# Fitting a minibinder to a Penicillium AA1-like domain

A β-sheet surface rich in serine, alanine and glycine gives a binder little to grip. Its small side chains offer limited nonpolar area, and any hydroxyl pulled out of water needs a new hydrogen-bond partner. Such a surface, edged by proline-bearing loops, is the site on our target, an AA1-like domain-containing protein from Penicillium.

Target sequence: MKTAVLATSILAAAATALAVPSNYNSKRTDLRPLAILDLAGSTYSQTPPTSQVISLTINDPNTGLPSTTNATDCNAAWSFGEPGSEKFPCDDPSYTISFPDGLFNLENFTLEVTRADGAQSGTAQVSGVDWGCAKHDGYPEETCGWVGVLQVPLH

Starting minibinder, 81 residues: NEEKLTKIAHAAVIILDKAIKKAKRKGKPPFVEAIFIQEGDDLYVKVYVKGEDGEPDPEVEEIFEEAMEEFEKLRKEILSQ

Modelled complex:
Amino acid sequence: MKTAVLATSILAAAATALAVPSNYNSKRTDLRPLAILDLAGSTYSQTPPTSQVISLTINDPNTGLPSTTNATDCNAAWSFGEPGSEKFPCDDPSYTISFPDGLFNLENFTLEVTRADGAQSGTAQVSGVDWGCAKHDGYPEETCGWVGVLQVPLH
Amino acid sequence: NEEKLTKIAHAAVIILDKAIKKAKRKGKPPFVEAIFIQEGDDLYVKVYVKGEDGEPDPEVEEIFEEAMEEFEKLRKEILSQ
């Protein structure tokens, strides 16, 4: 015979249930460090003027994006002997790099990185046994590279 | 003027550094010579990719050819400002 009305199943949609946490904009101390990949420096002594480059890739775990799309390349160049205090925009300009204590030689400097259009920043010292520098007979005449990944805590 | 020359120089070293880095990521660390020739406010850059035992690696040559095309575009833009 015809089925009785089963009024039961309608209520499953009453799951107003999935309360999303409202705290997506955490305090600075809740931010994960930026991962700096392929941090390198070079000196091009035969460029007029003699020039230096710092290059790196920022991998930002705070975006919620997959690691394959969560990165931006940053490049800063200046004339030797003219350490800049300016902020150098990355390919994604919401990130910048800068050198708050100047950069008088490639072998030791402080790196500053910002995210979210300057809303958060962090610093790291680039020196020591993890920062390997070498001179070459070709171009560039000097190169430095960071061994592994440099973590930059945010504030 | 002097400001344009500096901008061209910085563009050149950034682009060369990116090309070197790209070649290294492919497991082909390049040996490259660059010659910089200043003419007034202009800067010409010639890049020679070298091979270890003869001819340079064609993939490395292609990387640097693409880099020099990008540089020439930027150089012309800077000069025309």

Every structure and effect here comes from a computer model of the interface, not from measurement. In each round, a script makes substitutions in the best binder so far, called the working design.

## The first helix and its neighbouring loops

Round 1 tries p.His10Tyr. In the binder's first helix, His10 rests against target Ala77 and Trp78 and hydrogen-bonds to the backbone and side chain of target Ser79. Predicted affinity falls. The model cannot place the variant reliably, but the longer tyrosine may suit this polar spot less well.

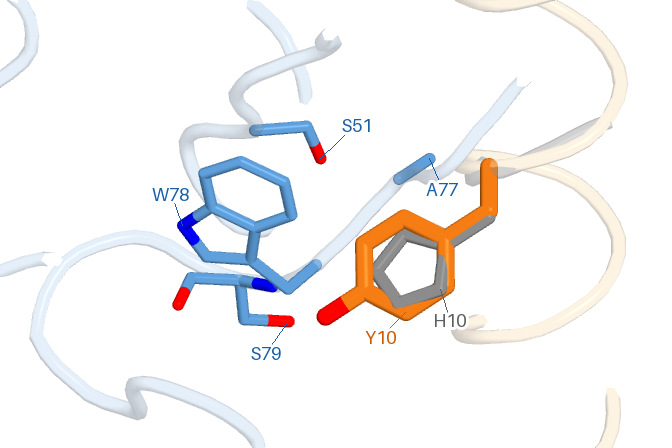
The p.His10Tyr variant laid onto the earlier pose, with the old side chain gray, the new one orange, and target Ser51, Ala77, Trp78 and Ser79 blue. Throughout, dashed lines are the polar contacts of just the one model drawn; the description keeps to bonds found in a majority of the models.

Round 2 makes p.Phe31Met, at a loop residue with no lasting target contact. Predicted affinity holds level, and the substitution is dropped. Methionine finds no steady partner either, which probably explains the indifference.

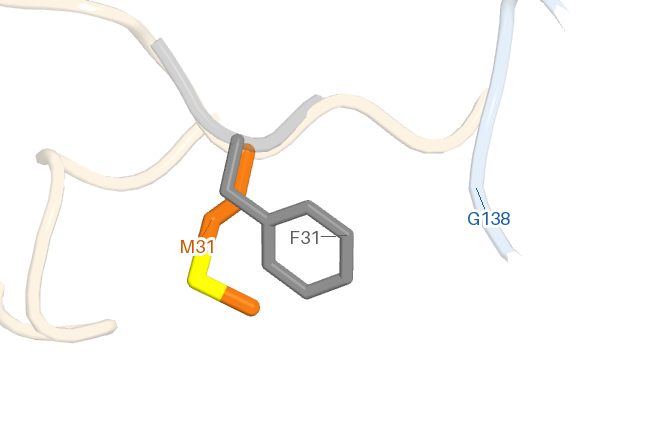
The p.Phe31Met substitution beside target Gly138.

Round 3 combines p.Val13Phe, p.Phe31Trp and p.Ala34Leu. Helical Val13 nestles among target Tyr44, Thr47, Ser51 and Val53, Phe31 is unengaged, and Ala34, on the binder's first strand, meets target Tyr139. By the model, this variant is less likely to bind. Its placement is uncertain, and since all three side chains grow, crowding could arise at any of them.

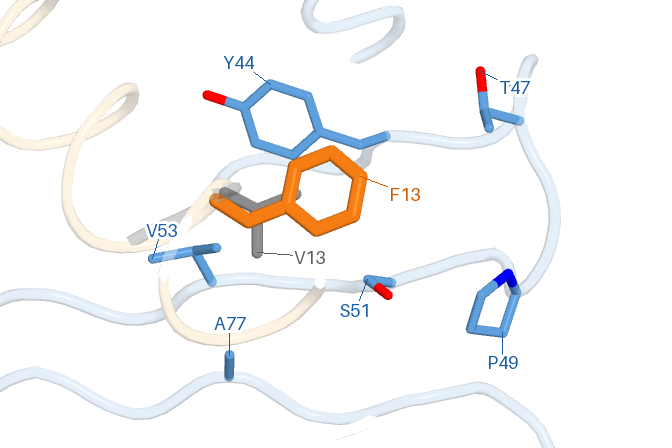
The p.Val13Phe substitution among target Tyr44, Thr47, Ser51 and Val53.

Round 4 brings p.Ile14Asp and p.Leu16Met to the helix, where Ile14 lies against target Asn75 and Ala77 and Leu16 grazes target Tyr44. Predicted affinity falls sharply, and no dependable pose emerges. Burying a carboxylate in place of a hydrocarbon is a plausible cost, though the methionine may contribute.

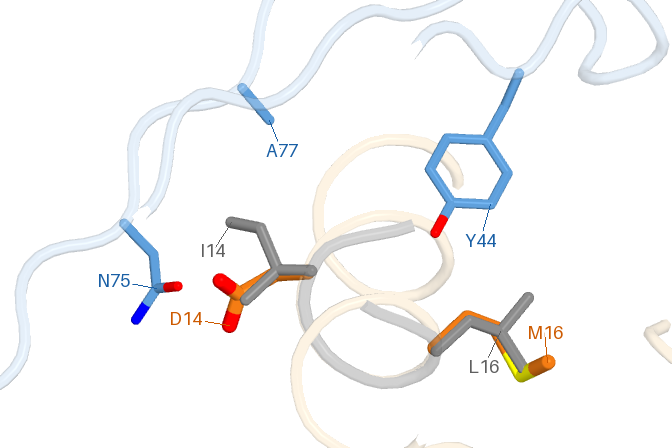
Both p.Ile14Asp and p.Leu16Met laid onto the earlier pose, near target Tyr44, Asn75 and Ala77.

## The strand and helix around target Pro48

Round 5 pairs p.Lys21Thr with p.Phe36Asn. Helical Lys21 brushes target Asp38, Ser55, Leu56 and Thr57, while strand residue Phe36 covers target Thr47 and Pro48. Binding is about as likely as before, by the model, so neither is kept.

Thr21 has no steady contact, but Asn36 retains target Thr47 and hydrogen-bonds to the target's Pro48 backbone. The binder shifts, bringing its Ala9 onto target Pro49 and its Ile20 onto target Tyr44, while its Leu43 leaves target Pro48. Gains and losses seem to cancel.

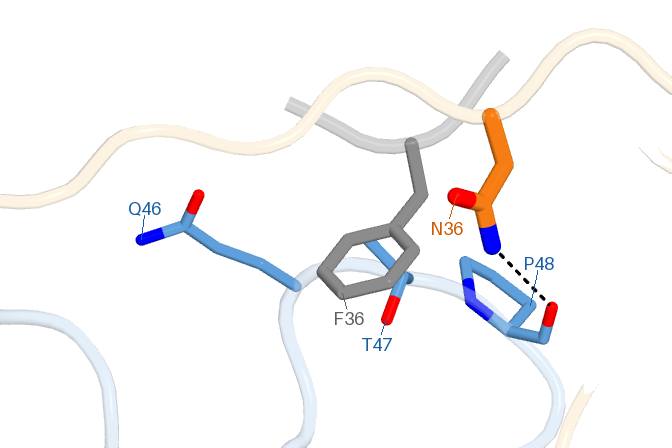
The p.Phe36Asn substitution beside target Gln46, Thr47 and Pro48.

Round 6 tests p.Ile14Val and p.Phe36Leu, trimming the side chains that cover target Asn75 and Ala77, and target Thr47 and Pro48, respectively. The model rates binding as less likely. Lost nonpolar contact could be responsible, but there is no trustworthy pose to show where.

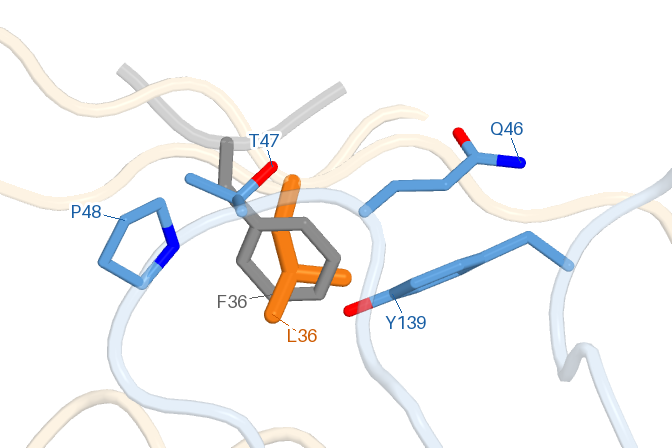
The p.Phe36Leu substitution with target Thr47, Pro48 and Tyr139.

Round 7 spans the helix with p.Thr6Asp, p.Ile14Asn and p.Arg25Asn. Ile14 sits on target Asn75 and Ala77, whereas Thr6 only skims target Pro49 and Ser79, as Arg25 does target Thr57 and Asp73. A large fall in predicted affinity follows, with no clear pose. As in round 4, a polar residue at binder position 14 is a suspect, but it does not arrive alone.

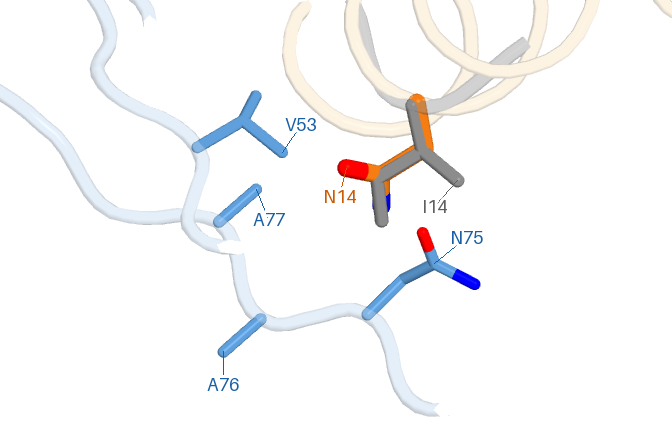
The p.Ile14Asn substitution laid onto the earlier pose, near target Val53, Asn75 and Ala77.

Round 8 introduces p.Asp17Trp and p.Gln38Leu. From the helix, Asp17 hydrogen-bonds to target Ser42, Tyr44 and Ser55 and touches target Val53. Loop residue Gln38 just reaches target Pro48. The variant is far less likely to bind, by the model, and its position is unresolved. Tryptophan may be too bulky for this cluster of hydroxyls, although the leucine's share is unknown.

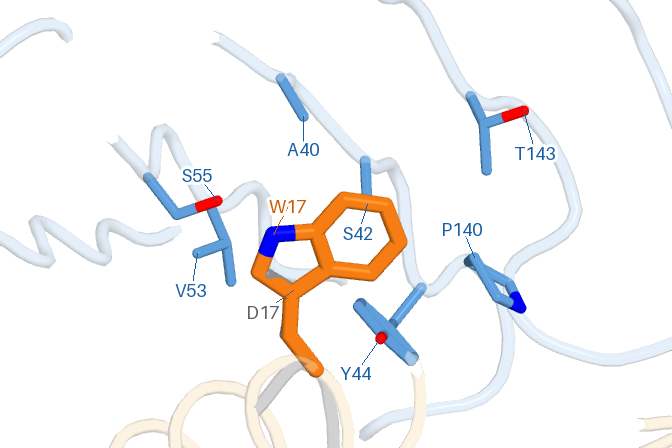
The p.Asp17Trp substitution laid onto the earlier pose, among target Ser42, Tyr44, Val53 and Ser55.

Round 9 applies p.Lys18Asn and p.Phe36Ile. Helical Lys18 lightly contacts target Asn75 and Asp91, and Phe36 lies over target Thr47 and Pro48. Predicted affinity drops steeply, leaving no reliable pose. The contacts do not explain why, especially as round 5 loses the same ring without a net cost.

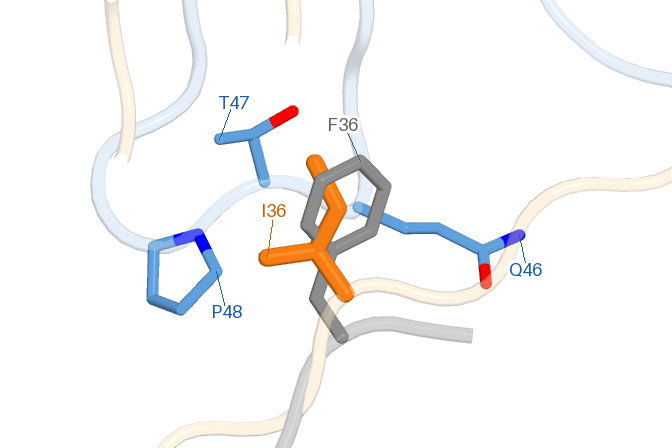
The p.Phe36Ile substitution laid onto the earlier pose, beside target Gln46, Thr47 and Pro48.

## The mid-helix and the loop beyond it

Round 10 makes p.Glu33Pro, where the loop glutamate has no stable target contact. Predicted affinity is essentially unchanged. Proline also stays clear of the target, so the loop apparently tolerates stiffening. The starting sequence remains the working design.

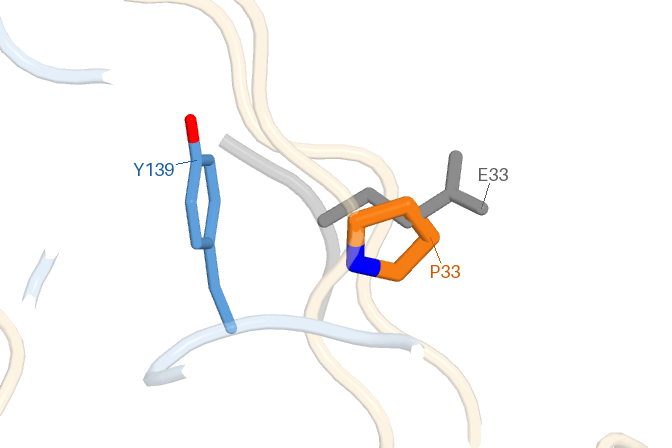
The p.Glu33Pro substitution near target Tyr139.

Round 11 joins p.Lys21Phe to p.Val32Asn. Lys21 skims target Asp38 and the target stretch from Ser55 to Thr57, and loop residue Val32 grazes target Tyr139. The model finds binding neither more nor less likely, and the pair is set aside. Neither new side chain engages steadily, so little seems gained or lost.

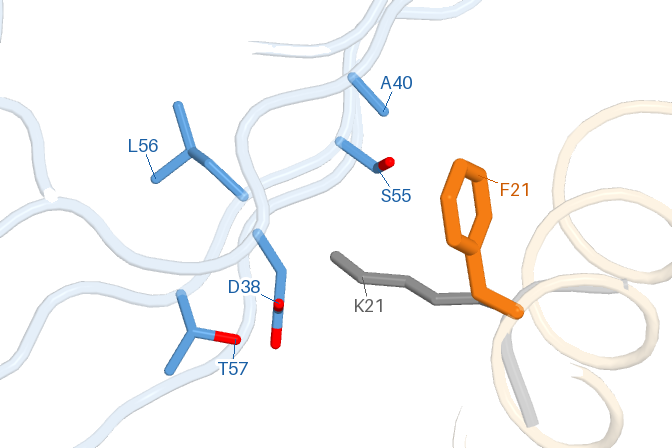
The p.Lys21Phe substitution near target Asp38, Ala40, Ser55 and Thr57.

Round 12 combines p.Asp17His, p.Lys21Phe and p.Glu33Pro. Of the old residues, only Asp17 is well engaged, through its bonds to target Ser42, Tyr44 and Ser55 and contact with target Val53. Predicted affinity rises sharply, and all three substitutions enter the working design.

In a shifted pose, His17 lies against target Ala40, Gly41, Ser42, Tyr44 and Val53. It hydrogen-bonds to target Ser42 and Ser55, and through its own backbone to target Tyr44. Phe21 now covers target Ala40, Thr143 and Cys144, while Pro33 stays free. Binder Ile14 also reaches target Val53, and binder Lys24 bonds to target Thr143.

Histidine's compact ring can both cover small residues and satisfy hydroxyls, which plausibly suits this surface. Phe21 has no such contacts in round 11, suggesting cooperation, but His17 is never tested alone.

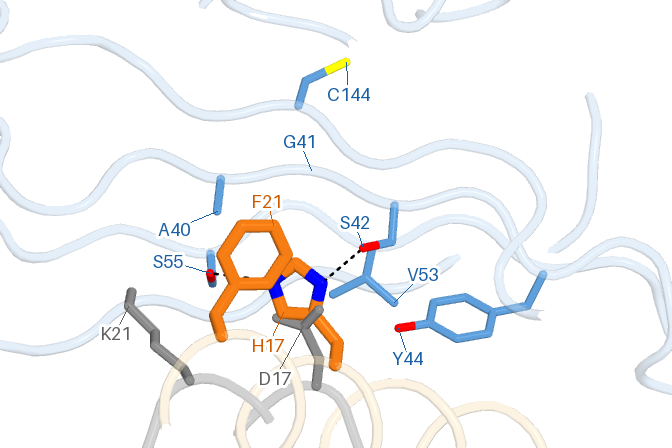
Both p.Asp17His and p.Lys21Phe with target Ala40, Ser42, Tyr44, Ser55 and Cys144.

Round 13 tries p.Leu16Ile, where leucine makes glancing contact with target Tyr44 and Tyr139. Predicted affinity stays put, and leucine is retained. Ile16 settles on target Tyr44, binder Thr6 on target Pro49, and binder Phe31 on target His136 and Gly138. These gains are probably offset as binder His17, Lys24 and Ala34 lose contacts with target Tyr44, Thr143 and Tyr139, respectively.

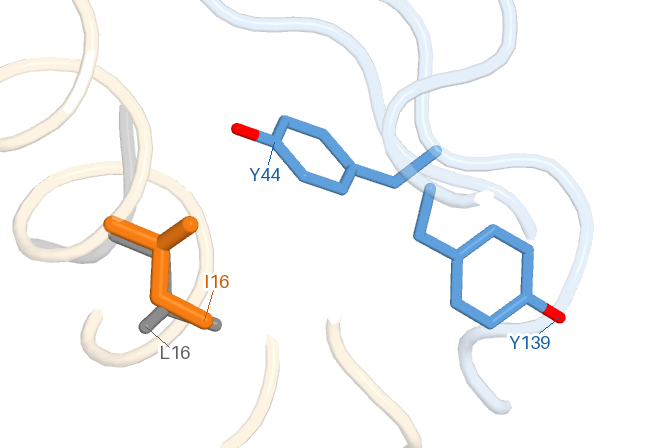
The p.Leu16Ile substitution beside target Tyr44 and Tyr139.

Round 14 makes p.Ile14Met, at a residue now touching target Val53, Asn75 and Ala77. By the model, binding is about equally likely, so isoleucine stays. Methionine keeps those partners and adds target Ala76, while binder His17 loses packing against target Ser42 and binder Lys24 its bond to target Thr143. Another sizeable nonpolar residue apparently serves as well here.

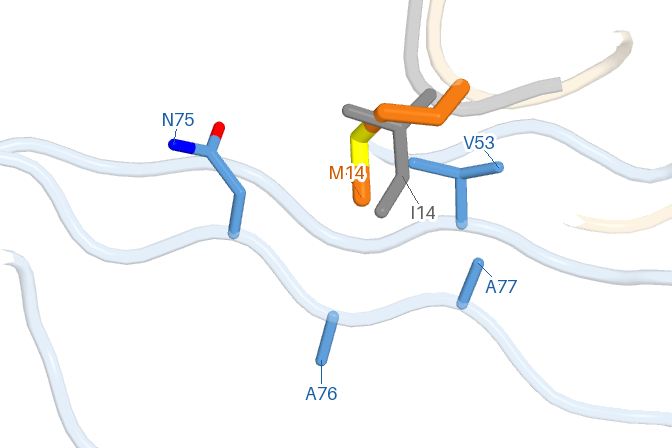
The p.Ile14Met substitution against target Val53, Asn75, Ala76 and Ala77.

## The interface rim and the start of the helix

Round 15 pairs p.Ile20Tyr with p.Gln38Glu. Helical Ile20 leans on target Pro140, and Gln38 now lacks a steady partner. The variant is more likely to bind, by the model, and both substitutions carry forward.

Tyr20 spans target Pro140 and Thr143, while Glu38 only brushes target Pro48. Binder Val32 gains a backbone-to-backbone hydrogen bond with target Tyr139, and binder Leu16 and Phe31 meet target Tyr44 and Gly138, respectively. Binder Ile14 loses target Val53, and binder Lys24 its bond to target Thr143. The broad ring may fit this rim better, though the glutamate's effect cannot be separated.

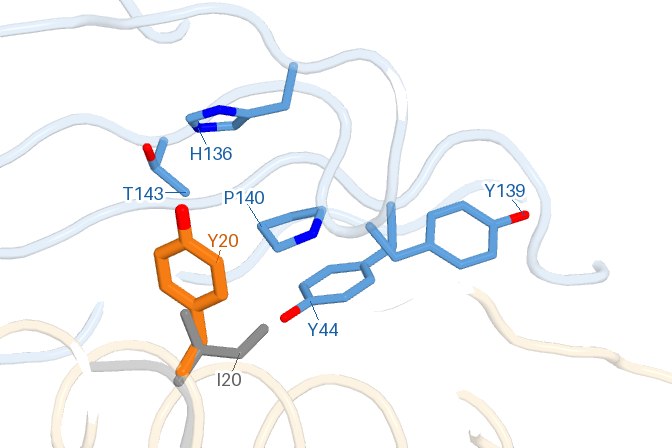
The p.Ile20Tyr substitution near target Tyr139, Pro140 and Thr143.

Round 16 tests p.Glu2Leu at the start of the helix, where glutamate holds no target contact. Predicted affinity rises, and Leu2 joins the working design. It has no steady partner either, so any effect is presumably indirect. Elsewhere, binder Ile35 gains target Tyr44 and Tyr139, and binder Ile37 gains target Thr47. Binder Phe31, Ala34 and Phe36 give up their packing against target Gly138, Tyr139 and Thr47, respectively.

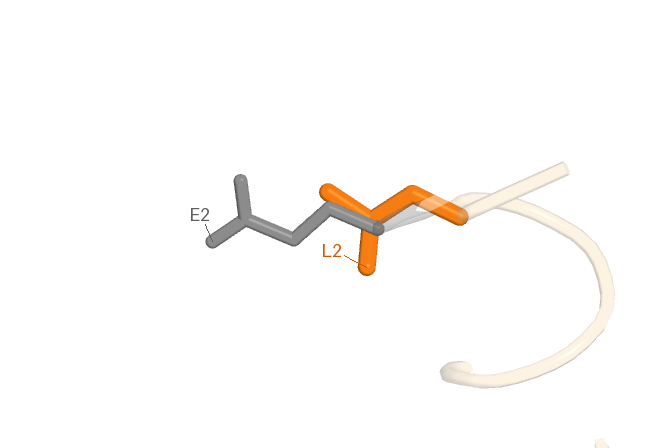
The p.Glu2Leu substitution, with no target residue close enough to draw.

## The helix face over the target's sheet

Round 17 makes p.His10Tyr and p.Phe31Ile. His10 still engages target Ala77, Trp78 and Ser79, while Phe31 skims target Gly138. The model makes binding far less likely. Tyr10 preserves histidine's contacts, and Ile31 is unengaged. Binder Phe36 regains target Thr47, but binder Val32 and Ile35 lose packing against target Tyr139, and Ile35 also leaves target Tyr44, suggesting a loosened rim.

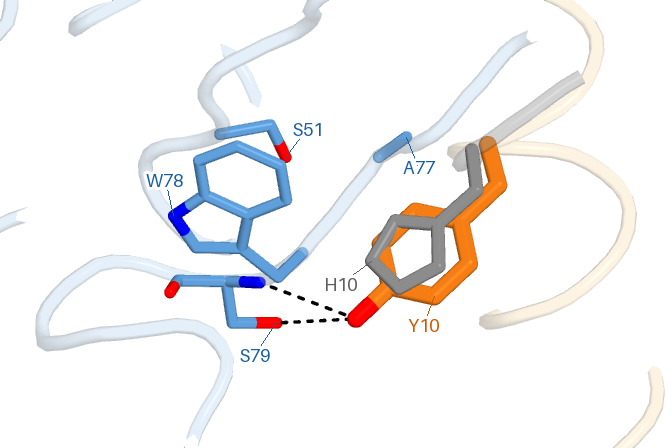
The p.His10Tyr substitution with target Ser51, Ala77, Trp78 and Ser79.

Round 18 applies p.His10Tyr alone, replacing the same histidine at target Ala77, Trp78 and Ser79. Predicted affinity falls steeply, so this substitution is enough to cause a large loss. Tyrosine keeps the local contacts and takes over target Ser51 from binder Val13. Meanwhile, binder Val32 loses its backbone bond to target Tyr139, and binder Ile35 leaves target Tyr44. The larger ring may fit locally at the expense of the wider interface.

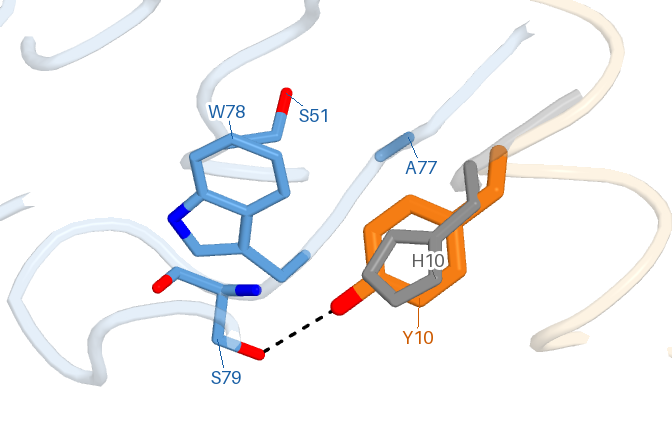
The lone p.His10Tyr substitution beside target Ser51, Ala77, Trp78 and Ser79.

Round 19 combines p.Val13Ala, p.His17Lys and p.Ile37Val. Val13 touches target Tyr44, Ser51 and Val53, His17 bonds to target Ser42, Tyr44 and Ser55, and strand residue Ile37 meets target Thr47. The variant is much less likely to bind, by the model, and has no convincing pose. Shorter nonpolar side chains and a flexible charge replacing a ring could each contribute.

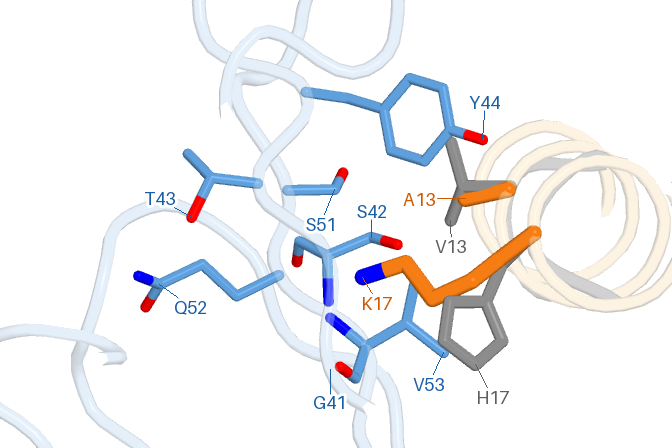
Both p.His17Lys and p.Val13Ala laid onto the earlier pose, near target Ser42, Tyr44, Ser51 and Val53.

## What this surface asks of a binder

The best design comes from round 16 and carries p.Glu2Leu, p.Asp17His, p.Ile20Tyr, p.Lys21Phe, p.Glu33Pro and p.Gln38Glu. Its predicted affinity is far above the start's, and its interface is modelled with confidence.

Final sequence: NLEKLTKIAHAAVIILHKAYFKAKRKGKPPFVPAIFIEEGDDLYVKVYVKGEDGEPDPEVEEIFEEAMEEFEKLRKEILSQ

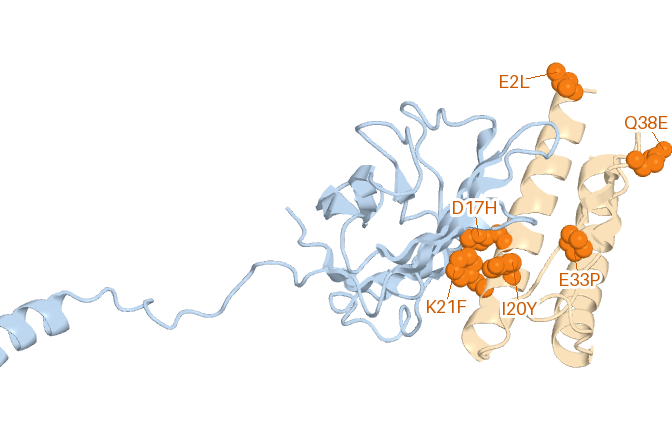
The whole final complex, with the target pale blue, the binder pale orange, and side chains that differ from the start as orange spheres.

The predictions favor a helix that sets compact, hydrogen-bonding rings against the target's serines: binder His10 at target Ser79, and binder His17 at target Ser42 and Ser55. Between them, they favor nonpolar side chains, with valine at binder position 13 and isoleucine or methionine at 14. Further along, the binder's aromatic Tyr20 and Phe21 cover target Ala40, Pro140, Thr143 and Cys144, and its Arg25 forms a salt bridge with target Asp38. Beside the helix, binder Val32 pairs its backbone with target Tyr139, while binder Ile35 and Ile37 supply nonpolar cover for target Tyr44, Tyr139 and Thr47.

The clearest thing to avoid is tyrosine at binder position 10, even when its hydrogen bonds look intact. Less certainly, because these substitutions come in combinations, the predictions disfavor phenylalanine or alanine at 13, polar or shorter residues at 14, and tryptophan or lysine at 17.